An antibody Fv against a helix-turn-helix domain

How can a binder cover exposed hydrophobic side chains without stranding the charges beside them? That is the problem posed by this helix-turn-helix domain from Eubacteriales, where leucine and alanine lie among lysines and glutamates.

Target sequence: MPNLKLKAERELKAVNQSEVAKYLGISPNTYWSKENGKTEFTISEAKKLAEYFGVSVMELFFNNLDNNKLTM

Starting antibody Fv: VH: QVQLVQSGAEVKKPGASVKVSCKASGYTFTDHIMNWVRQAPRQGLEWMGMIHTESGIARYAQKFKDRVTMTRDTSTSTVYMELSSLRSEDTAVYYCARAEKIMDGVYLLDYWGQGTLVTVSS VL: DIVMTQTPLSLSVTPGQPASISCRSSESLPNEYDIPKLYWYLHKPGQPPQLLIYLESIRYSGVPDRFSGSGSGTDFTLKISRVEAEDVGVYYCMQNVGSTYTFGGGTKVEIK

Modelled complex:
């Protein structure tokens, strides 16, 4: 399953997948596979992504808490 | 043919809120980030924020962060901008503007709504 | 936030003569791996803003070739080689680096 929150954060930041892949130290194809849910991010990669986008790991990867919905 | 049609002009008192709508047609609504830009009388263009229409995640300019909320309804292809605690300096024309993705990570604002005049008068 | 400063505030141009508008950013816009995310808009009275130039120098579809953009680092220029009556309005530079858009203060172009 594609990670919609990660895709949204990347698109809102206006950076391409190659830029994020470079930040993580992985190839663009590897990043694409991870963003689209074909393979998993490591814990280290998840922490780097949270730092890069200025959000929590929980928000990027574990955000199905209905009590804290962001919109109406 | 891409169209962005905004709700009509509004007159508000200071302290009130306003909610402006922007209905999109002629393209896949969730493929494009929507932006809000305003222009006060005799002032330049001022970006207020944007909403990722697929996810519903919004980001706001620092100036408006405490007073603005942007939402969308994918079933009607409509984006909303609500500005609260209105002041006279919030009198402006408010535009929605679609972000067109030229390539991954590169966006431009290609289509704009007709604008919505919001007047805040004491 | 990146501040965009435009000069001049206004121009009064004889028809057929060139015009030049400057925009300066408070920070260098990326240009080593990416073309600078610098844009030019024209806002005519009674119309929404319209895109002229994107990525510093690329003309948007339908924009006449008398419009050209250039620059590097913090200094950017829009040139109109021969100003026509339809070019009247306020010109804005805009940047989109990171998660924000910032417009310059605008340059009003008039025909004298």
């Amino acid at each position: 399953m594609p990670n919609l929150k990660l895709k949204a954060e990347r698109e809102l930041k206006a950076v391409n997948q190659s830029e994020v892949a470079k930040y993580l130290g992985i190839s663009p194809n590897t990043y694409w596979s991870k963003e689209n849910g074909k393979t998993e991010f490591t814990i280290s990669e998840a922490k780097k992504l949270a730092e890069y986008f200025g959000v929590s790991v929980m928000e990027l990867f574990f955000n199905n808490l209905d009590n804290n919905k962001l919109t109406m | 043919q891409v169209q962005l049609v905004q709700s009509g002009a509004e007159v508000k008192k200071p302290g009130a809120s306003v909610k402006v709508s922007c209905k999109a047609s002629g393209y896949t609504f969730t493929d494009h980030i929507m932006n809000w830009v305003r222009q006060a009388p005799r002032q330049g263009l001022e970006w207020m924020g944007m909403i990722h229409t697929e996810s519903g995640i919004a980001r706001y300019a620092q100036k408006f962060k405490d007073r603005v909320t942007m939402t969308r309804d994918t079933s009607t292809s409509t984006v909303y901008m609500e500005l609260s605690s209105l002041r006279s300096e919030d009198t402006a024309v408010y535009y929605c503007a679609r972000a067109e993705k030229i390539m991954d990570g590169v966006y431009l604002l290609d289509y704009w709504g007709q604008g919505t005049l919001v007047t805040v008068s004491s | 936030d990146i501040v965009m400063t435009q000069t001049p505030l206004s121009l009064s141009v004889t028809p057929g003569q060139p015009a030049s508008i400057s925009c300066r950013s408070s920070e260098s816009l990326p240009n080593e791996y990416d073309i600078p995310k610098l844009y030019w808009y024209l806002h005519k009275p009674g119309q929404p803003p319209q895109l002229l130039i994107y990525l510093e120098s690329i003309r948007y579809s339908g924009v006449p070739d008398r419009f050209s953009g250039s620059g590097s680092g913090t200094d950017f220029t829009l040139k109109i080689s021969r100003v026509e009556a339809e070019d009247v309005g306020v010109y804005y530079c805009m940047q989109n680096v990171g998660s924000t858009y910032t417009f310059g203060g605008g340059t009003k172009v008039e025909i004298k």

All structures here are computed, and all outcomes come from assessing their interfaces, not from measurement. Binder residues are marked heavy or light, and unmarked residues are the target's. Numbering runs sequentially along each chain.

Problem: The first trial, heavy K101E/light P30V, reverses a charge in CDR-H3 and removes a proline from CDR-L1. The starting design cannot be placed reliably on the target, so the old contacts are unknown. Is this a gain or a loss for binding?

Solution: Seemingly a loss, by prediction. The variant's placement is also uncertain, so contacts offer no explanation. The starting design remains the running best.

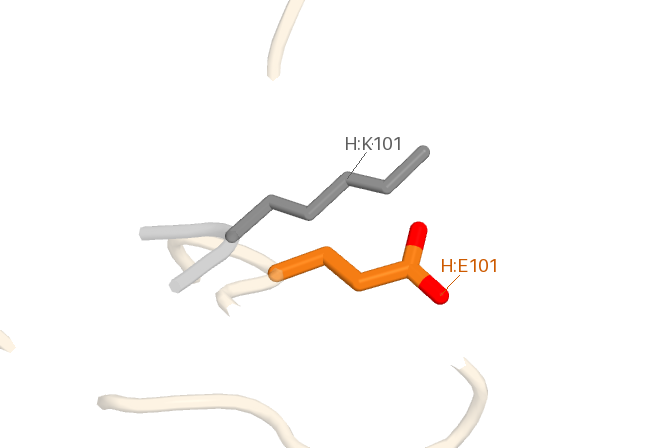
Heavy K101E, with the old binder laid onto the new pose, the old side chain gray and the new orange; target residues, blue in other close-ups, are too distant to appear. Dashes in these pictures mark polar contacts in a single prediction; the discussion ignores those that don't recur across predictions.

Problem: Light K37Y puts an aromatic ring in place of a CDR-L1 lysine whose partners are unknown. Could it weaken the interaction?

Solution: Yes, it is predicted to. With neither design reliably placed, the cause is unclear, and the replacement is dropped.

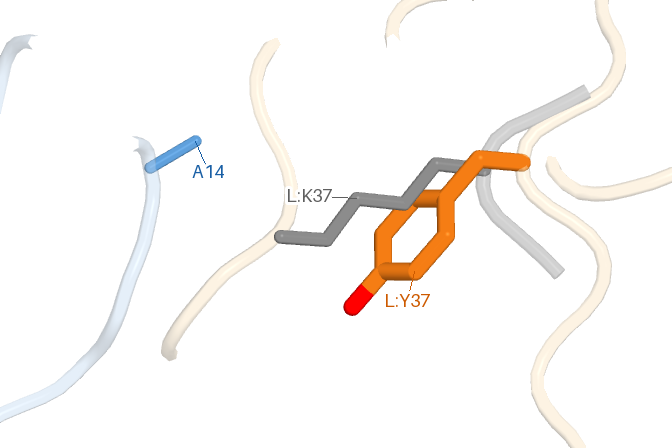
Light K37Y beside target Ala14.

Problem: Light K37R exchanges the same lysine for arginine, keeping the positive charge. Does the variant lose affinity?

Solution: No, it gains predicted affinity and becomes the running best. The Fv now adopts a definite pose, with light Arg37 hydrogen bonding to the backbone of Ala14, in a target loop. Arginine's longer reach and extra hydrogen-bond donors may suit that backbone better than lysine's amine.

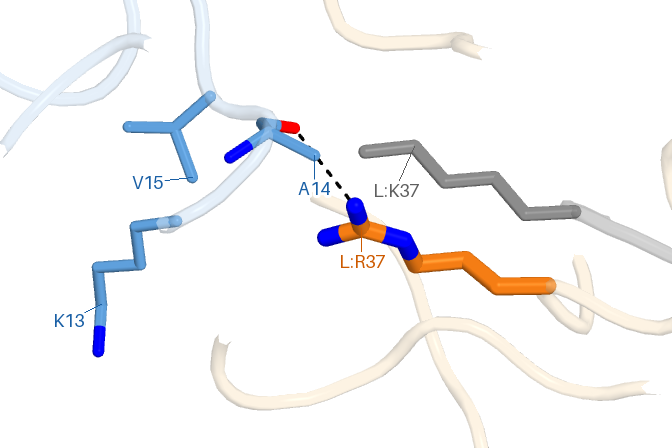
Light K37R with target Lys13, Ala14 and Val15.

Problem: Light R37W/S99D replaces that arginine along with a CDR-L3 serine that hydrogen bonds to the Leu12 backbone. Is it likely to strengthen binding?

Solution: No, modelled binding is far weaker, and the pose becomes uncertain. Tryptophan is bulky and aspartate ordinarily cannot donate a hydrogen bond, so either could disturb the hold on the backbone.

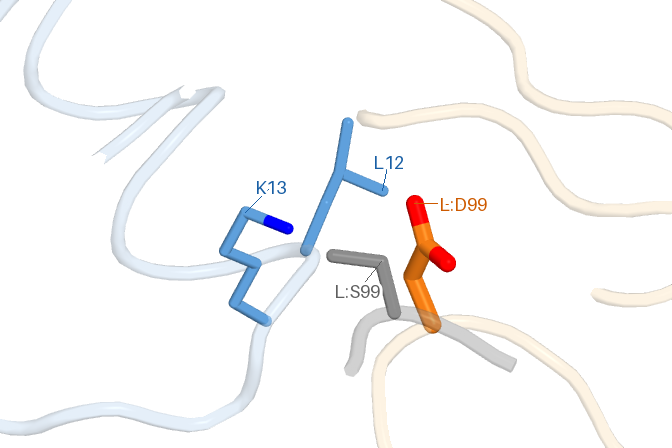
Light S99D with target Leu12 and Lys13.

Problem: Heavy R59K/G105F/light S99G spans three loops. In CDR-H2, heavy Arg59 forms a salt bridge with Glu9, rests against Leu12 and sits near the like charge of Lys5. Heavy Gly105 in CDR-H3 grazes Ala14, Val15 and Asn16, while light Ser99 bonds to the Leu12 backbone. Would you expect a gain or a loss?

Solution: A large loss is predicted, with no dependable pose. Phenylalanine may crowd the target loop, though its effect cannot be separated from the others.

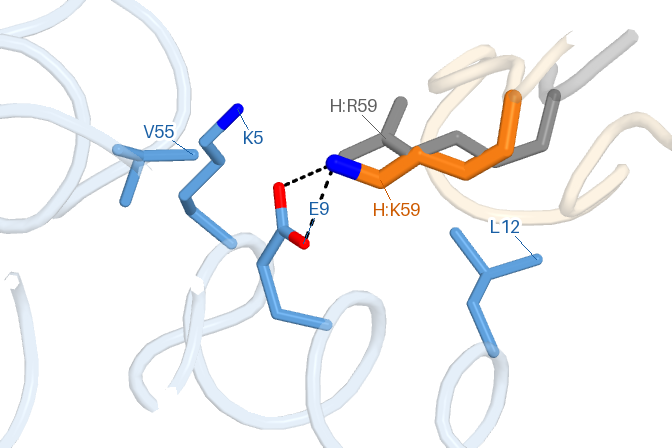
Heavy R59K with target Lys5, Glu9, Leu12 and Val55.

Problem: Heavy S55G/D104M/light R37L changes a CDR-H2 serine lying against Leu4, a CDR-H3 aspartate against Asn16, and the arginine bonded to Ala14. Could this weaken the interaction?

Solution: Yes, it is expected to weaken it greatly, and placement is unreliable. All three replacements remove polar groups, and losing the arginine's hydrogen bond is one plausible cause.

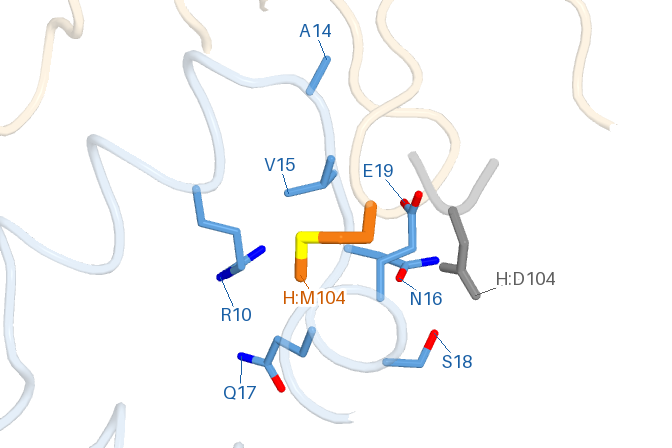
Heavy D104M laid onto the earlier design's pose, with target Arg10 and Ala14 through Glu19.

Problem: Light R37Q/S99G alters the side chains bonded to the backbones of Ala14 and Leu12. Does this variant lose affinity?

Solution: Yes, much predicted affinity is lost, along with a clear pose. Glutamine is shorter than arginine and glycine has no hydroxyl, so both bonds may be forfeited.

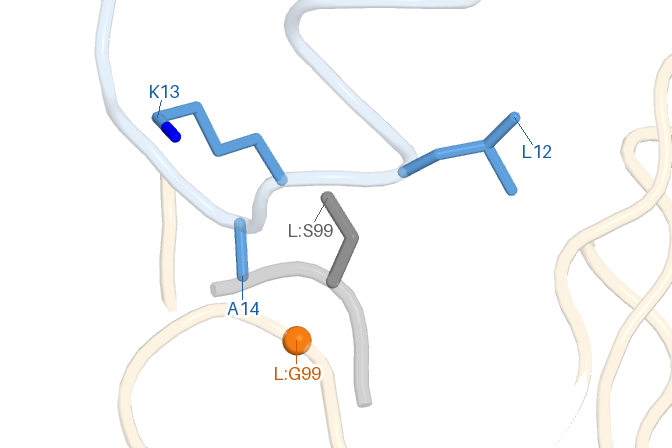
Light S99G with target Leu12, Lys13 and Ala14.

Problem: Heavy G105E adds an acidic side chain where glycine skims Ala14, Val15 and Asn16. Is stronger binding likely?

Solution: No, computed binding is far weaker, and the pose is unresolved. Here the replacement acts alone. Limited room, or a backbone shape that needs glycine, would fit both this result and the earlier one with phenylalanine.

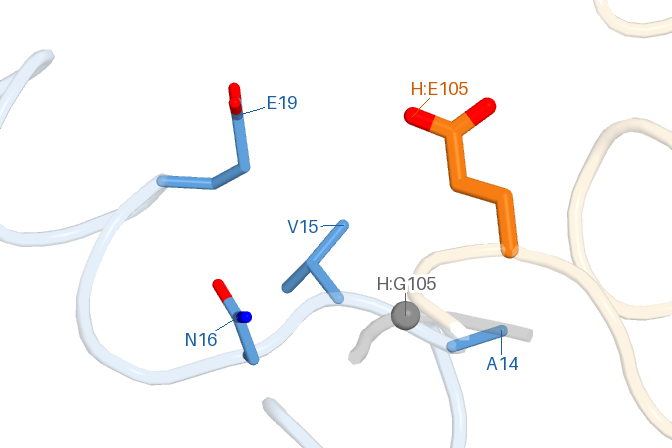
Heavy G105E with target Ala14, Val15, Asn16 and Glu19.

Problem: Light R37G/N96D removes the arginine bonded to Ala14 and turns a CDR-L3 asparagine, which brushes the same alanine, into an acid. Is that a gain or a loss?

Solution: Seemingly a large loss in predicted binding, with no settled pose. The missing hydrogen-bond donor or the new charge could be responsible.

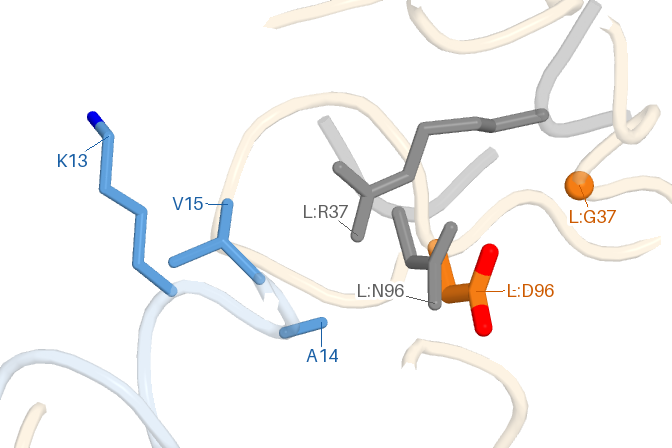
Light R37G/N96D with target Lys13, Ala14 and Val15.

Problem: Heavy S55W/D104Q/light R37I changes residues touching Leu4, Asn16 and the Ala14 backbone, respectively. Could it weaken the interaction?

Solution: Yes, severely in the prediction, which gives no trustworthy placement. Added bulk, a neutralized acid and a lost hydrogen-bond donor arrive together, so none can be singled out.

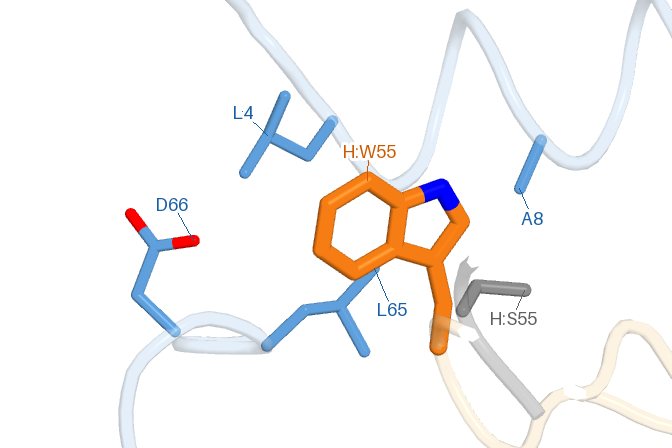
Heavy S55W with target Leu4, Ala8, Leu65 and Asp66.

Problem: Heavy E54I replaces a CDR-H2 glutamate that leans on Leu4 and forms a salt bridge with Lys7. Is affinity lost?

Solution: Yes, predicted affinity falls and the pose becomes doubtful. Isoleucine cannot pair with lysine, and its branched shape may fit the loop poorly. The running best still carries only light K37R.

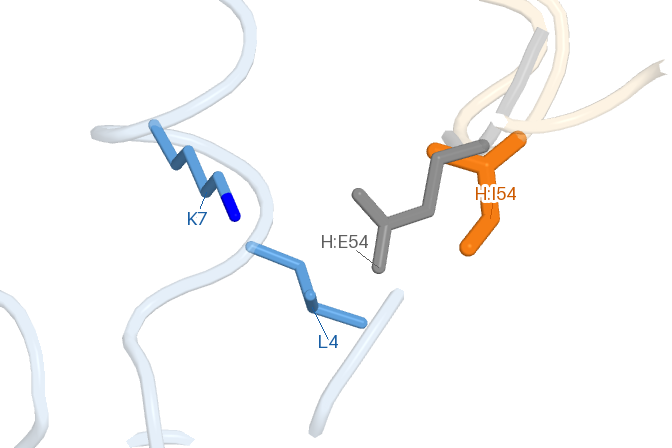
Heavy E54I with target Leu4 and Lys7.

Problem: Heavy S55A/light Y33D removes a hydroxyl beside Leu4 and replaces a CDR-L1 tyrosine that has no consistent partner. Is it likely to strengthen binding?

Solution: Yes, a large gain is predicted, and both replacements join the running best. Heavy Ala55 stays against Leu4, while light Asp33 hydrogen bonds to Asn16 despite the nearby negative charge of Glu19. Elsewhere, heavy Lys101 gains a salt bridge with Glu11, and light Glu32 leaves Glu19 to pair with Lys22, though heavy Glu54 loses its bridge to Lys7. A more hydrophobic neighbour for Leu4 and better charge pairing may both help, but neither replacement is tested alone.

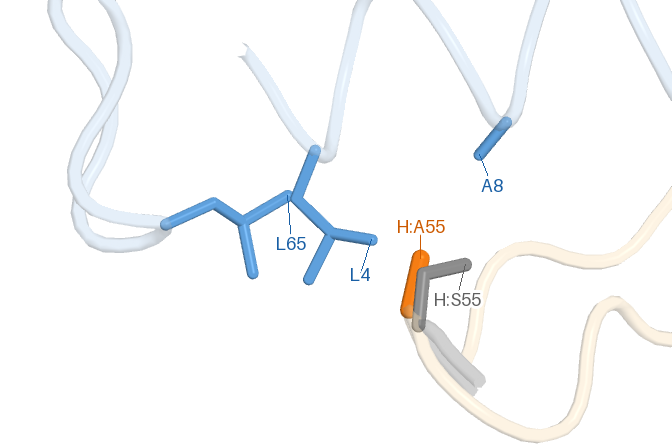
Heavy S55A with target Leu4, Ala8 and Leu65.

Problem: Light N31D/D34G moves a negative charge along CDR-L1. Light Asn31 makes faint contact with Ala14 and Glu19, while light Asp34 has no regular partner. Is this a gain or a loss, in your view?

Solution: A loss, as modelled, so the pair is dropped. Light Asp31 brushes only Glu19, and light Gly34 makes no lasting contact. Repulsion from Glu19 or a looser loop might be the cause, but these small contact changes settle little.

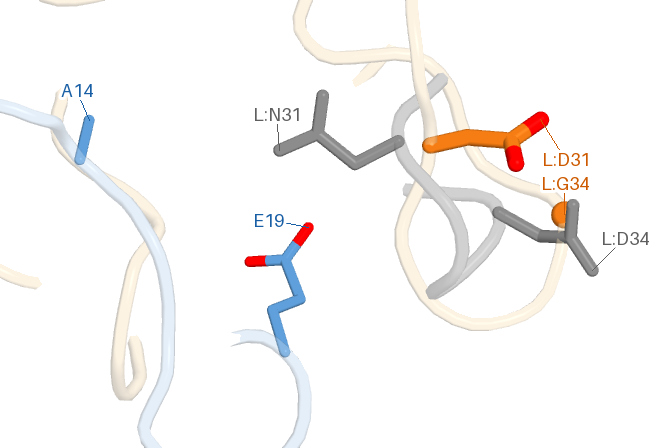
Light N31D/D34G with target Ala14 and Glu19.

Problem: Heavy H52Y/K101N changes partners of Glu11. Heavy His52 in CDR-H2 hydrogen bonds to it while nestling against Ala8 and Leu12, and heavy Lys101 supplies a salt bridge. Could this weaken the interaction?

Solution: Yes, it is predicted to be far weaker, with no reliable pose. Tyrosine may be too large for the histidine's place, and asparagine cannot balance the glutamate's charge.

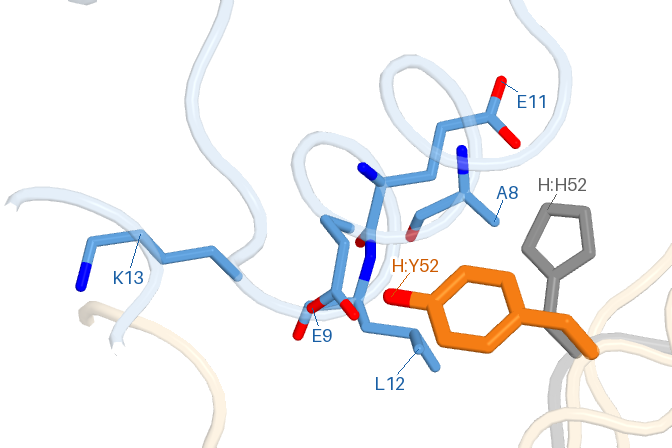
Heavy H52Y laid onto the earlier design's pose, with target Ala8, Glu9, Glu11, Leu12 and Lys13.

Problem: Heavy L108R/light E56A/I58N changes one CDR-H3 residue and two in CDR-L2, none in sustained contact with the target. Does the variant lose affinity?

Solution: No, it gains computed affinity, and all three replacements enter the running best. The new residues make no sustained contact either, so direct contacts do not explain the gain. An effect on loop shape or overall charge is possible.

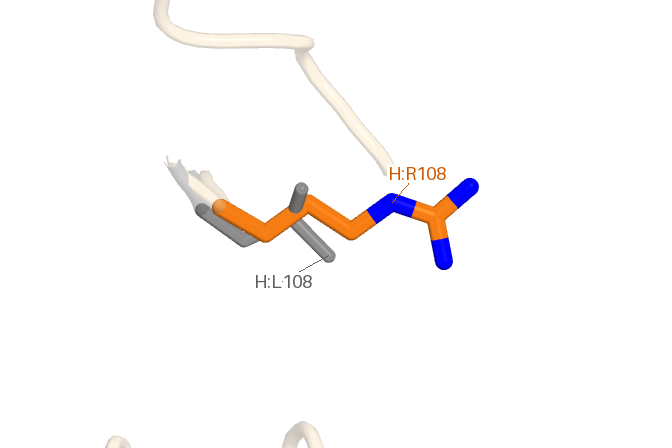
Heavy L108R, with no target residue near enough to draw.

Problem: Heavy H52I puts a purely hydrophobic side chain where histidine touches Ala8 and Leu12 and bonds to Glu11. Is it likely to strengthen binding?

Solution: No, predicted binding is far weaker and placement turns uncertain. Together with the tyrosine trial, this suggests that the position needs a compact ring able to hydrogen bond to Glu11.

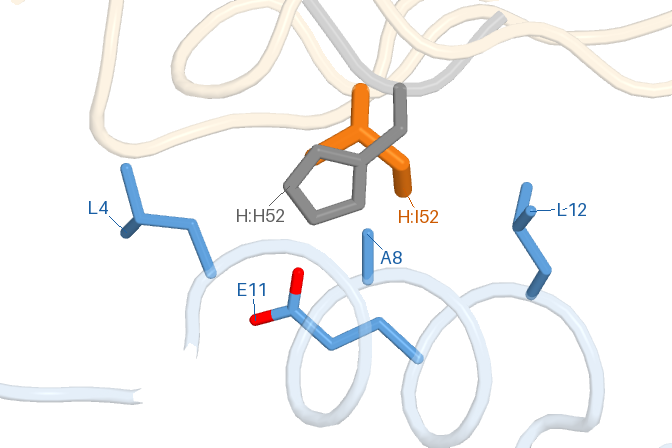
Heavy H52I with target Leu4, Ala8, Glu11 and Leu12.

Problem: Heavy D104N removes a charge while keeping nearly the same shape. In the running best, heavy Asp104 forms a salt bridge with Arg10, lies against Asn16 and hydrogen bonds to the Gln17 backbone. Is it a gain or a loss?

Solution: A large predicted loss. Heavy Asn104 still touches Asn16, but it holds Arg10 by a hydrogen bond only and releases Gln17. The carboxylate seems to matter, since it can pair with arginine while accepting a backbone hydrogen bond. The earlier methionine and glutamine variants also lack it.

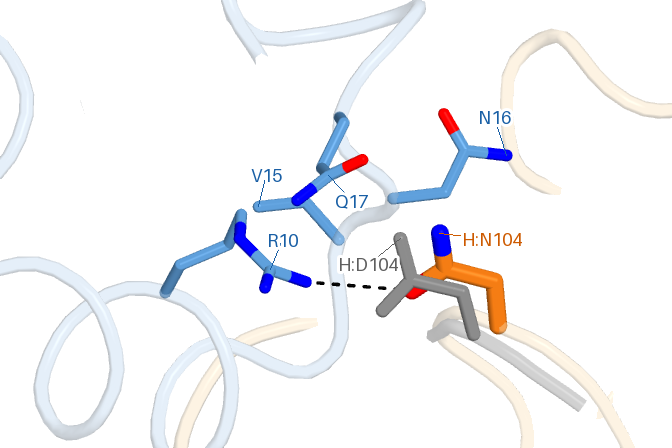
Heavy D104N with target Arg10, Val15, Asn16 and Gln17.

Problem: Heavy A55Y/R59V/light E32L enlarges the alanine beside Leu4 and puts hydrophobic residues in place of the salt-bridge partners of Glu9 and Lys22. Could it weaken the interaction?

Solution: Yes, the modelled interaction is much weaker. Heavy Tyr55 reaches Leu4, Ala8 and Leu65, heavy Val59 meets Leu12, and light Leu32 only grazes Glu19. Light Arg37 recovers its bond to Ala14, which is absent in the running best, while heavy Glu54 leaves Leu4. The added packing probably fails to repay the lost salt bridges, although the replacements cannot be judged separately.

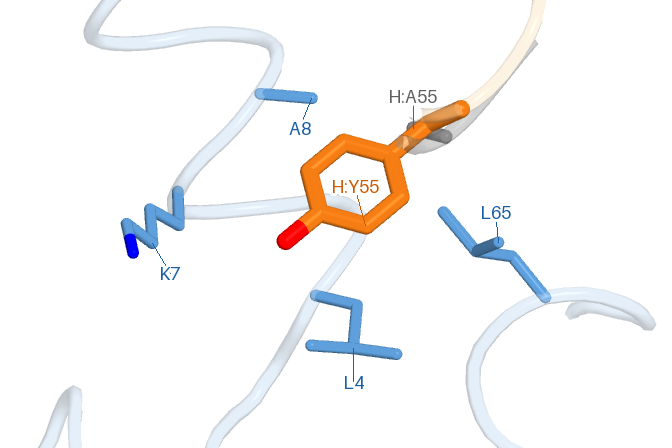
Heavy A55Y with target Leu4, Lys7, Ala8 and Leu65.

The best design overall carries heavy S55A/L108R and light Y33D/K37R/E56A/I58N. It has a well-defined computed interface and is predicted to bind far better than the start.

Final sequence: VH: QVQLVQSGAEVKKPGASVKVSCKASGYTFTDHIMNWVRQAPRQGLEWMGMIHTEAGIARYAQKFKDRVTMTRDTSTSTVYMELSSLRSEDTAVYYCARAEKIMDGVYRLDYWGQGTLVTVSS VL: DIVMTQTPLSLSVTPGQPASISCRSSESLPNEDDIPRLYWYLHKPGQPPQLLIYLASNRYSGVPDRFSGSGSGTDFTLKISRVEAEDVGVYYCMQNVGSTYTFGGGTKVEIK

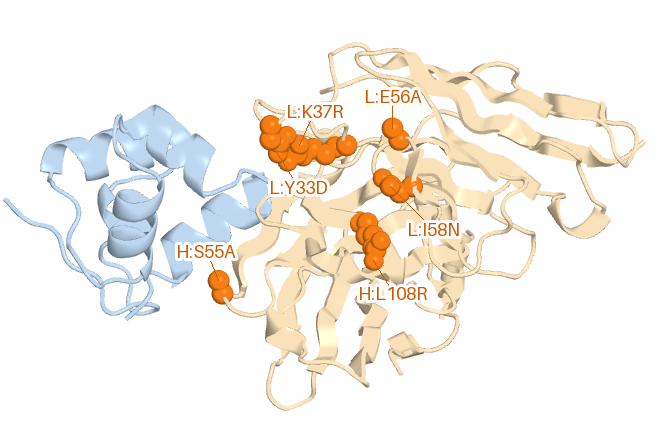
The final complex, with the target pale blue, the binder pale orange and side chains that differ from the start as orange spheres.

What does this target want from a binder? The predictions favor a snug cover for its helical face, bordered by matched charges. Heavy Ile33, Met50, His52 and Ile57 gather around Leu12, while heavy Glu54 and Ala55 cover Leu4 and heavy Tyr107 lies against Glu11 and Ala14. Salt bridges join heavy Arg59 to Glu9, heavy Lys101 to Glu11, heavy Asp104 to Arg10, and light Glu32 to Lys22.

Single replacements give the clearest support for histidine at heavy 52, glutamate at heavy 54, aspartate at heavy 104, glycine at heavy 105 and arginine at light 37, although in the final model it is light Asn31 that bonds to the Ala14 backbone. Alanine at heavy 55 and aspartate at light 33 are favored as a pair. The predictions argue against adding bulk beside the target loop from Ala14 to Asn16, removing side chains that bond to the target's backbone, and trading paired charges for neutral or hydrophobic groups, even when the shape is preserved or the packing grows.